# Mutating a nanobody against a Lachnospiraceae sporulation protein

The surface this nanobody covers is made of short strands and their adjoining loops, with exposed tyrosines and isoleucines among charged side chains. It belongs to a sporulation protein from a Lachnospiraceae bacterium, and the sequence may represent just one domain.

Target sequence: MKRKPISYVSEHFNLPQDIINGACIVTSYGNRYVYIENYKGIMEYTDDFIRIQGKNCKVLIKGKSLSIYYYGDNDMRVDGKIESVNYTI

Starting nanobody: QVQLQESGGGLVQAGGSLRLSCAASGRTDYILAMGWFRQAPGKEREFVAAIEKFLGTTKYVDSVKGRFTISRDNSKNTVYLEMNSLKPEDTAVYYCGAKRSSLLEDLTPEQMDYWGQGTQVTVSS

A model of the two together, with the target as the first chain:
Amino acid sequence: MKRKPISYVSEHFNLPQDIINGACIVTSYGNRYVYIENYKGIMEYTDDFIRIQGKNCKVLIKGKSLSIYYYGDNDMRVDGKIESVNYTI
Amino acid sequence: QVQLQESGGGLVQAGGSLRLSCAASGRTDYILAMGWFRQAPGKEREFVAAIEKFLGTTKYVDSVKGRFTISRDNSKNTVYLEMNSLKPEDTAVYYCGAKRSSLLEDLTPEQMDYWGQGTQVTVSS
């Protein structure tokens, strides 16, 4: 599975402004990889779950052997055996 | 668990400089931010400076901005506090703190997961 730059997708599809400006953008590739954009940081990080603070939302990723493959200014990739991705308010 | 060991405290004249270090050991892969708090006699422990693991974003209390610099050794779980232009008001026990969150909002002692034993900094007039 090839990594896809999230910013490229946003530029080509003219996504709704409220998604681009505020919402976490979560892209799952099967149960192996999750890309997250528009986050402020990580609230909690363990092998079993990663809790991410967005501007308008929180994202909880649960699974096994979870790790952060990379963490950039505007996107990151979580690897592992992904069991669920939940939004919490 | 996680152990934090501070070093570098001491006695210095006003206007002088000190460099504090805090080394983290143990289960450090889950430490996403580290920082410094201080406690003067009869006062509550207060936030001084913090740095988060991923981007190196820093935050300072207003009273130390421009005088103190926090930094992190990216290859080690060690943070430093370079303190310049020290004032008698900076006299306190300085505590290293660490937390499992990378967020630097609302830094209070209650938000830290681990603490060191503290190192005394005394600034004489």

Numbering runs sequentially along each chain and follows no antibody scheme. All structures and effects described here are computational predictions about the interface, not measurements.

At the start, the binder's CDR1 loop lies against target Ile42, Tyr45, Thr46 and Asp47. CDR2 meets target Ile42, Ile68, Tyr71 and Gly72, while CDR3 follows the strand from Lys40 to Met43 and reaches Gln53. Each trial makes a mutation in the parent, meaning the best design so far, and is judged against it.

## 1. Ser101Leu

Ser101Leu is predicted to weaken binding sharply. In the parent, this CDR3 serine hydrogen-bonds to the backbone of target Ile42 and rests against Met43. Leucine is larger and has no hydroxyl, and the variant cannot be placed reliably on the target. The starting design remains the parent.

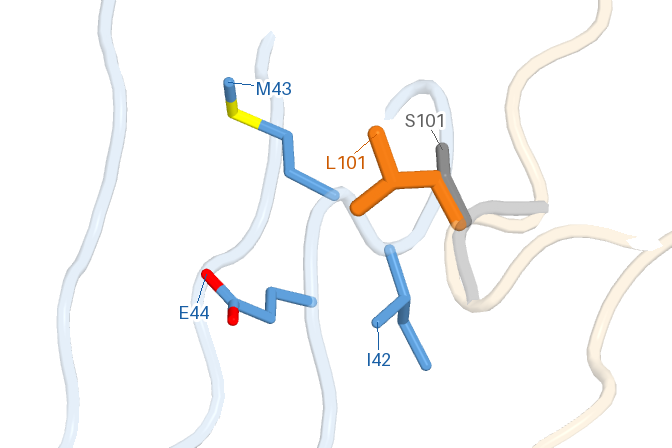
Ser101Leu laid onto the parent's pose near target Ile42, Met43 and Glu44, with the old side chain gray, the new one orange and target residues blue. Dashes in these pictures mark polar contacts in a single prediction; some don't hold up in repeat predictions, and the text doesn't count them.

## 2. Asp29Lys

With Asp29Lys, computed binding goes up. The CDR1 aspartate makes no lasting contact, whereas lysine reaches target Ser67. Reversing the charge may also suit a loop that lies near target Asp47. This variant becomes the parent.

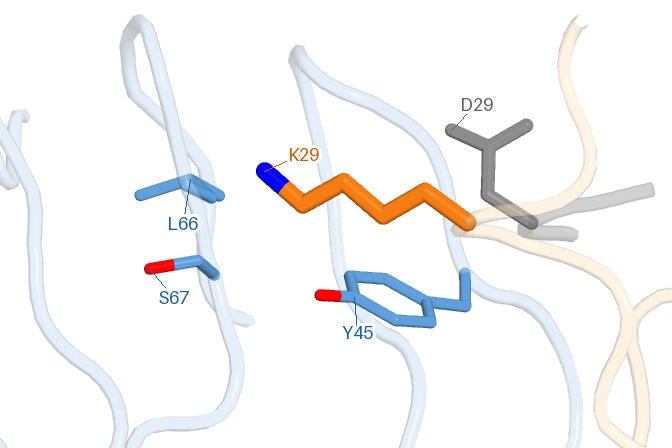
Asp29Lys with target Tyr45, Leu66 and Ser67.

## 3. Tyr30Asn

Tyr30Asn is predicted to improve binding. The CDR1 tyrosine lies against target Tyr45, Thr46 and Asp47 and hydrogen-bonds to Asp47, while asparagine only grazes Tyr45 and Thr46. However, binder Lys29 now leaves Ser67 to form a salt bridge with Asp47. Binder Phe54 also gains target Tyr45, and Leu103 loses Met43.

Removing the ring probably frees Asp47 for a charged partner, showing how a residue with good contacts can obstruct a better arrangement. Asn30 is carried forward.

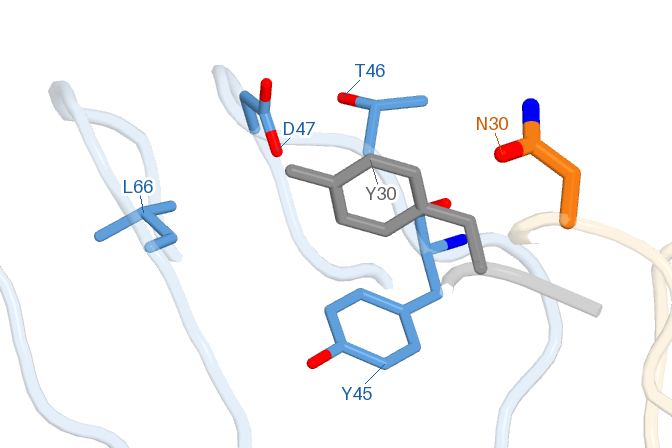
Tyr30Asn with target Tyr45, Thr46, Asp47 and Leu66.

## 4. Leu55Arg

Leu55Arg makes the modelled interaction weaker. The CDR2 leucine sits against target Tyr71 and Gly72. Arginine instead touches Tyr39 and Asp73 and hydrogen-bonds to the backbone of Tyr39, Lys40 and Asp73, while target Tyr45 trades contact with binder Phe54 for Asn30. The new bonds, which compete with water, may not repay the lost nonpolar contact. Leu55 stays.

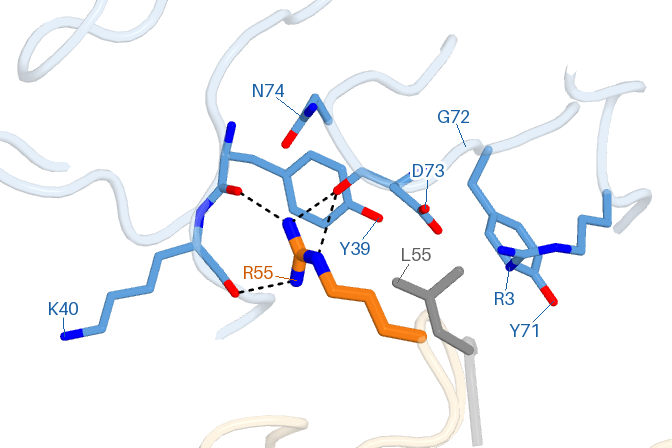
Leu55Arg with target Tyr39, Lys40, Tyr71, Gly72 and Asp73.

## 5. Ser102Ile

Ser102Ile causes a large fall in computed binding. This CDR3 serine pairs backbone to backbone with target Ile42 and also hydrogen-bonds to that backbone through its side chain. Isoleucine yields no dependable binding position, perhaps because a branched, nonpolar group fits poorly against a polar strand edge. Ser102 is retained.

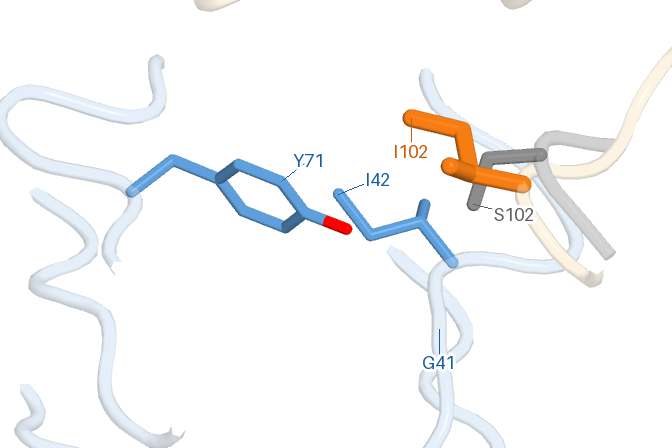
Ser102Ile with target Gly41, Ile42 and Tyr71.

## 6. Ser101Met

Ser101Met is predicted to impair binding severely. Methionine is more flexible than leucine, but it too cannot reproduce the serine's hydrogen bond to target Ile42, and the complex is again uncertain. The two results suggest that this position needs small size, a hydroxyl, or both. The parent is unchanged.

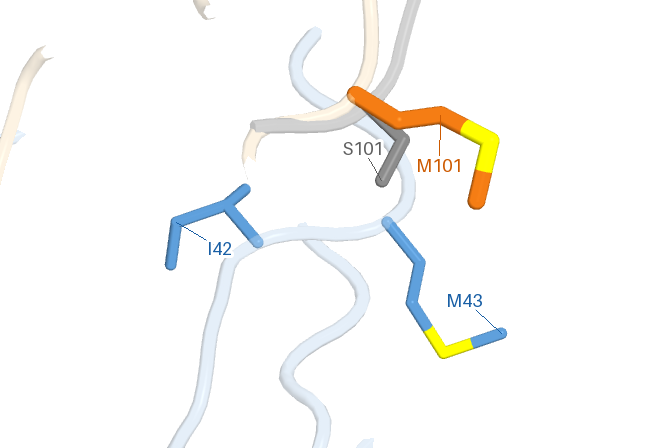
Ser101Met with target Ile42 and Met43.

## 7. Leu55Asn

With Leu55Asn, the modelled interaction gets much weaker. Asparagine keeps the leucine's contact with target Tyr71 and hydrogen-bonds to the backbone of Gly72. An amide may be a poorer partner for the tyrosine ring, though the contacts do not explain so large a loss. The mutation is dropped.

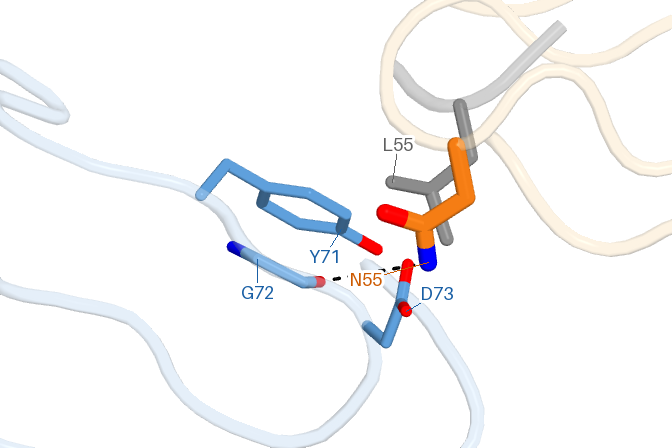
Leu55Asn with target Tyr71, Gly72 and Asp73.

## 8. Lys29Leu

Lys29Leu is predicted to weaken binding greatly. The parent's lysine lies along target Tyr45 and forms a salt bridge with Asp47. Leucine could offer a nonpolar surface but no charge, and the model finds no convincing placement for the binder. Lys29 stays.

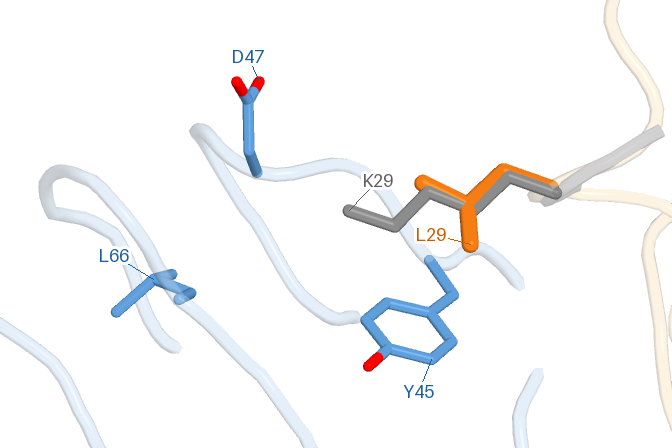
Lys29Leu with target Tyr45, Asp47 and Leu66.

## 9. Phe54Ile

Computed binding drops steeply with Phe54Ile. The CDR2 phenylalanine occupies a hydrophobic patch formed by target Ile42, Tyr45, Ile68 and Tyr71. With isoleucine, the binder's position becomes uncertain, which suggests that hydrophobicity alone is not enough here. The parent keeps Phe54.

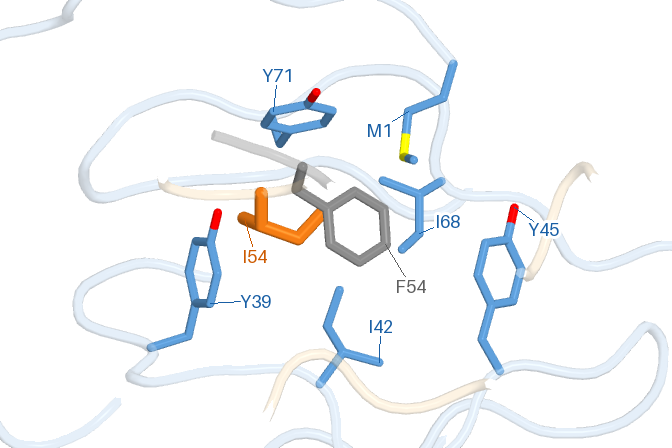
Phe54Ile with target Ile42, Tyr45, Ile68 and Tyr71.

## 10. Ser102Tyr

Ser102Tyr makes the modelled interaction far weaker, leaving no trustworthy complex to inspect. Tyrosine has a hydroxyl, but carries it at the end of a bulky ring, probably too far out to replace the serine's bond to the target Ile42 backbone. It is not kept.

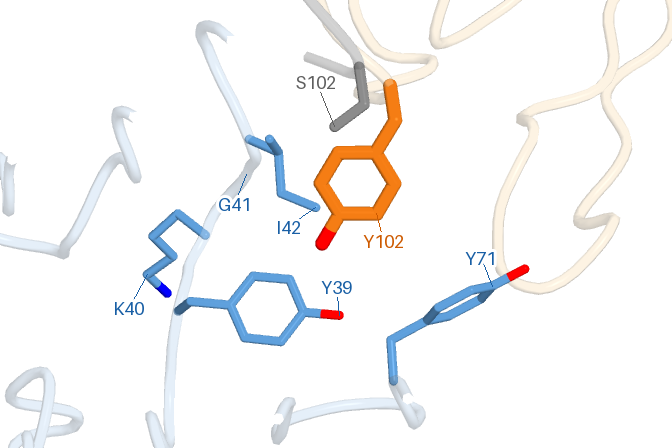
Ser102Tyr with target Lys40, Gly41, Ile42 and Tyr71.

## 11. Lys29Tyr

Lys29Tyr is predicted to impair binding heavily, and the binder has no well-defined position. A ring might lie against target Tyr45 as the lysine does, but cannot form the salt bridge to Asp47. Together with the leucine result, this points to the positive charge as important in this parent, which is retained.

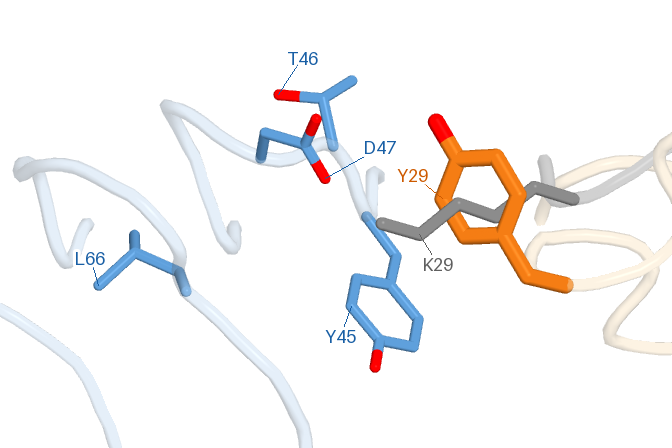
Lys29Tyr with target Tyr45, Thr46, Asp47 and Leu66.

## 12. Ser102Asn

Ser102Asn is predicted to strengthen binding. Asparagine preserves the serine's hydrogen bonding to the target Ile42 backbone and adds a bond to Tyr71. In CDR1, binder Lys29 gains a hydrogen bond to the backbone of target Leu66, and Asn30 settles against Tyr45 and bonds to its backbone. Binder Phe54 loses Tyr45.

Unlike isoleucine or tyrosine, a compact amide seems to fit the strand edge while reaching a further partner. This variant is the new parent.

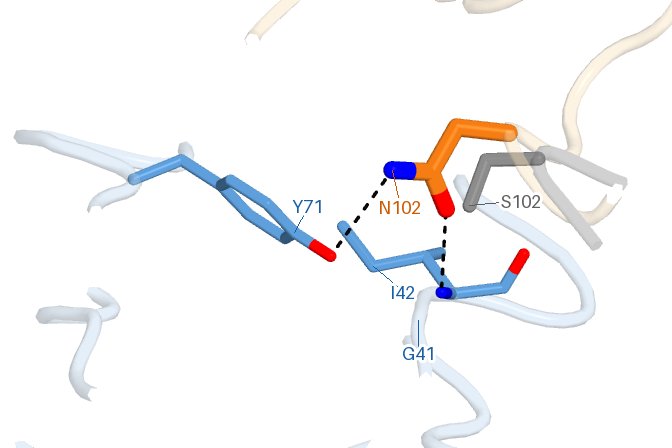
Ser102Asn with target Gly41, Ile42 and Tyr71.

## 13. Leu32Tyr

With Leu32Tyr, computed binding goes down a long way. The CDR1 leucine nestles against target Ile42 and Tyr45. Tyrosine touches Tyr45 and Thr46 instead, and the whole binder adopts a different pose, suggesting that the ring is too large for the original space. Leu32 remains.

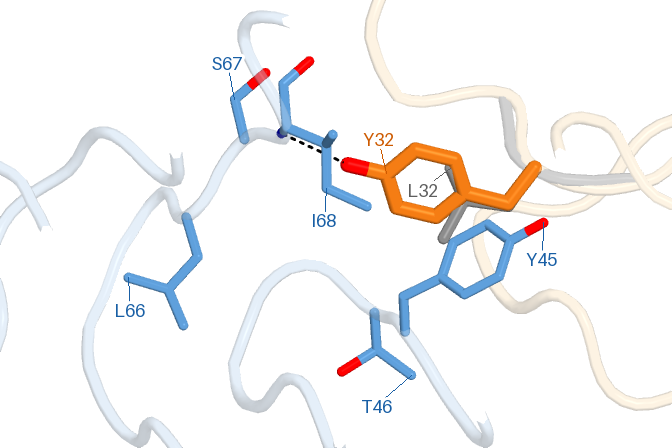
Leu32Tyr with target Tyr45, Thr46 and Ile68, the old binder laid onto the new pose.

## 14. Arg100His

Arg100His leaves computed binding about the same. In the parent, this CDR3 arginine lies against target Glu44, forms a salt bridge with it, and pairs backbone to backbone with Tyr45. Histidine only brushes Met43, Glu44 and Tyr45. The lost contacts do not explain the even result, although exposed salt bridges often contribute little. Arg100 stays.

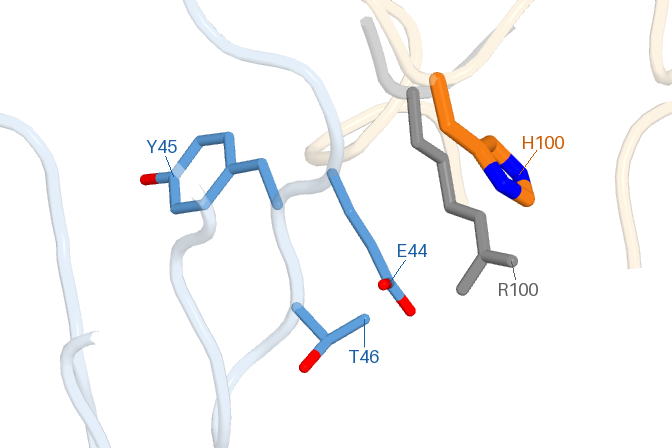
Arg100His with target Glu44, Tyr45 and Thr46.

## 15. Phe54Ile

Phe54Ile, now in the parent carrying Asn102, is predicted to weaken binding. Isoleucine keeps target Ile42 and Tyr71 but loses Ile68. Binder Leu55 moves from Tyr71 to Asp73, Asn102 loses its bond to Tyr71, and Leu103 loses Lys40. The penalty is milder than in trial 9, but the branched side chain again appears a poor substitute for the ring, and it is set aside.

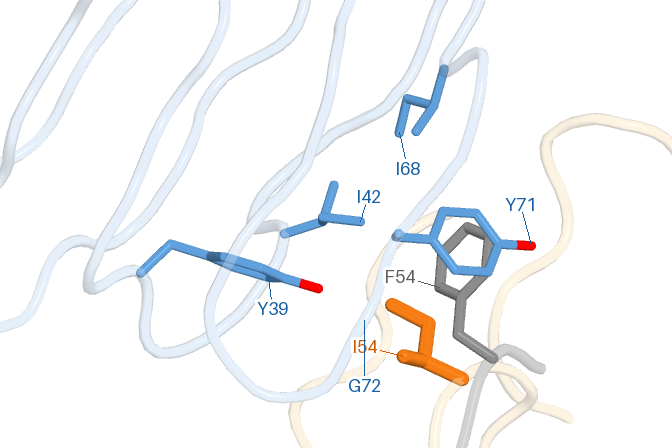
Phe54Ile with target Tyr39, Ile42, Ile68 and Tyr71.

## 16. Phe54Ala

Phe54Ala has little net effect on the modelled interaction. Alanine gives up target Ile42 and Ile68, but touches Tyr71 and hydrogen-bonds to it through its own backbone. Binder Leu32 and Glu52 also gain contact with Tyr71, Glu52 with a hydrogen bond. Meanwhile Leu55 and Asn102 lose their links to Tyr71, and Leu103 loses Lys40.

A very small side chain may allow a compensating rearrangement that isoleucine blocks. With no gain, the parent stands.

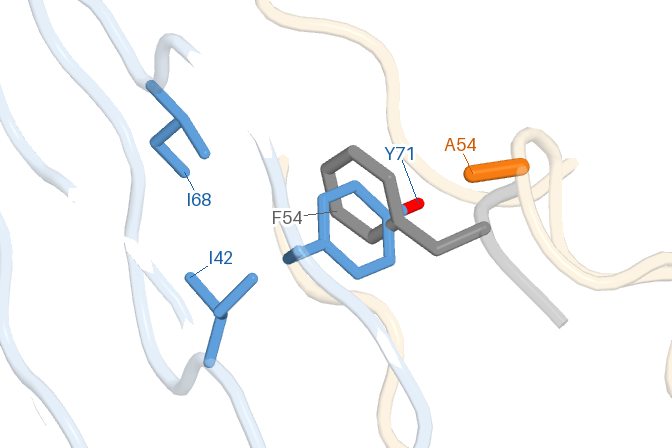
Phe54Ala with target Ile42, Ile68 and Tyr71.

## 17. Glu105Asn

Computed binding is essentially unchanged by Glu105Asn. This CDR3 glutamate forms a salt bridge with target Lys40 in the starting design, but only skims it in the current parent. Asparagine makes no persistent contact, so there seems little to lose. Glu105 is kept.

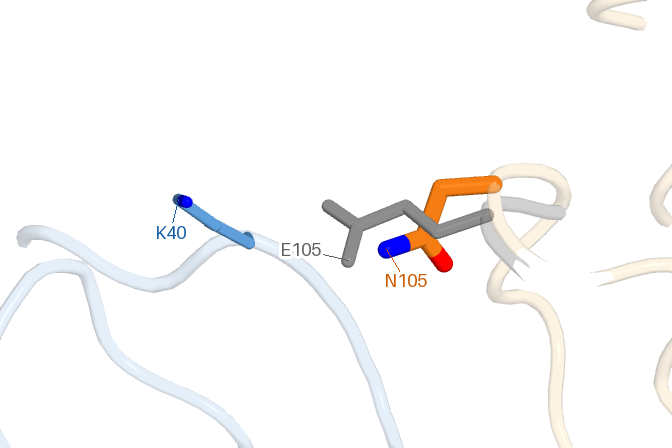
Glu105Asn with target Lys40.

## 18. Phe54Tyr

Phe54Tyr makes the modelled interaction stronger. Tyrosine keeps the ring's contacts with target Ile68 and Tyr71, though not with Ile42. Its hydroxyl may suit a partly exposed position, but no new hydrogen bond appears, so the contacts leave the gain unexplained. Tyr54 joins the parent.

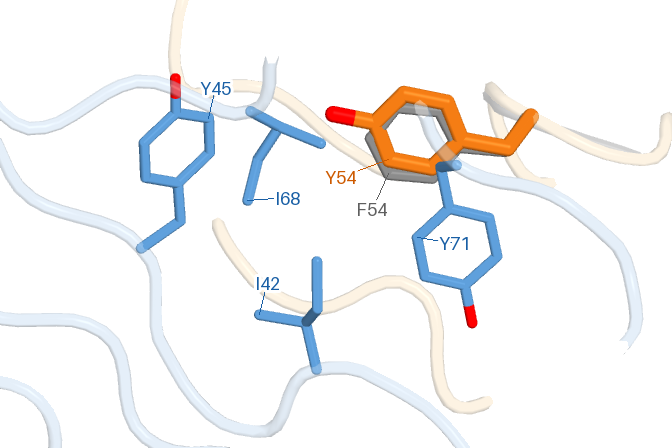
Phe54Tyr with target Ile42, Tyr45, Ile68 and Tyr71.

## 19. Leu55Arg

Leu55Arg, made beside Tyr54, is predicted to leave binding roughly level. Arginine exchanges the leucine's contact with target Tyr71 for a hydrogen bond to the Asp73 backbone. Binder Tyr54 loses Ile68, and Leu103 loses Lys40. The contrast with trial 4 suggests that this mutation's cost depends on the surrounding residues. Leu55 is retained.

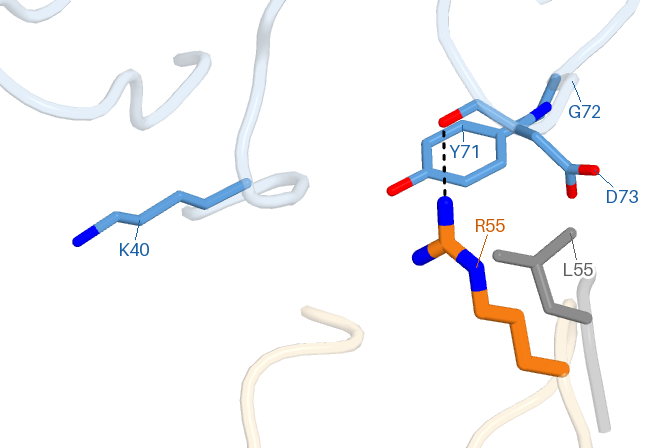
Leu55Arg with target Lys40, Tyr71, Gly72 and Asp73.

## The final design

The best design comes from trial 18 and carries Asp29Lys + Tyr30Asn + Phe54Tyr + Ser102Asn. It is predicted to bind far more strongly than the starting nanobody, with a confidently modelled interface.

Final sequence: QVQLQESGGGLVQAGGSLRLSCAASGRTKNILAMGWFRQAPGKEREFVAAIEKYLGTTKYVDSVKGRFTISRDNSKNTVYLEMNSLKPEDTAVYYCGAKRSNLLEDLTPEQMDYWGQGTQVTVSS

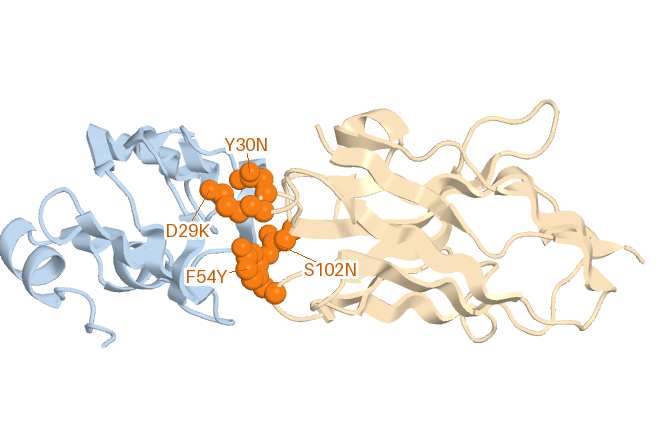
The whole final complex, with the target pale blue, the binder pale orange and side chains that differ from the start as orange spheres.

## What the target wants from a binder

Along the target's Ile42 backbone, the predictions favor compact, polar side chains: serine at binder position 101 and asparagine at 102, where it also reaches Tyr71. Next to them, binder Leu103 covers target Lys40 through Met43 and Gln53, although no trial varies it.

Near target Asp47, the predictions favor positive charge. Binder Lys29 forms a salt bridge there, as does the untested Arg27. Asparagine at position 30 appears to leave room for this arrangement while bonding to the target Tyr45 backbone.

On the hydrophobic surface, shape appears to matter. The preferred binder residues are leucine at 32 against target Ile42 and Tyr45, tyrosine at 54 against Ile68 and Tyr71, and leucine at 55 against Tyr71. Binder positions 100 and 105 tolerate the substitutions tried.

The predictions disfavor bulky or nonpolar residues at binder positions 101 and 102, loss of the charge at 29, tyrosine at 32 and isoleucine at 54. They also argue against replacing Leu55 with a polar residue, which adds hydrogen bonds but never improves computed binding.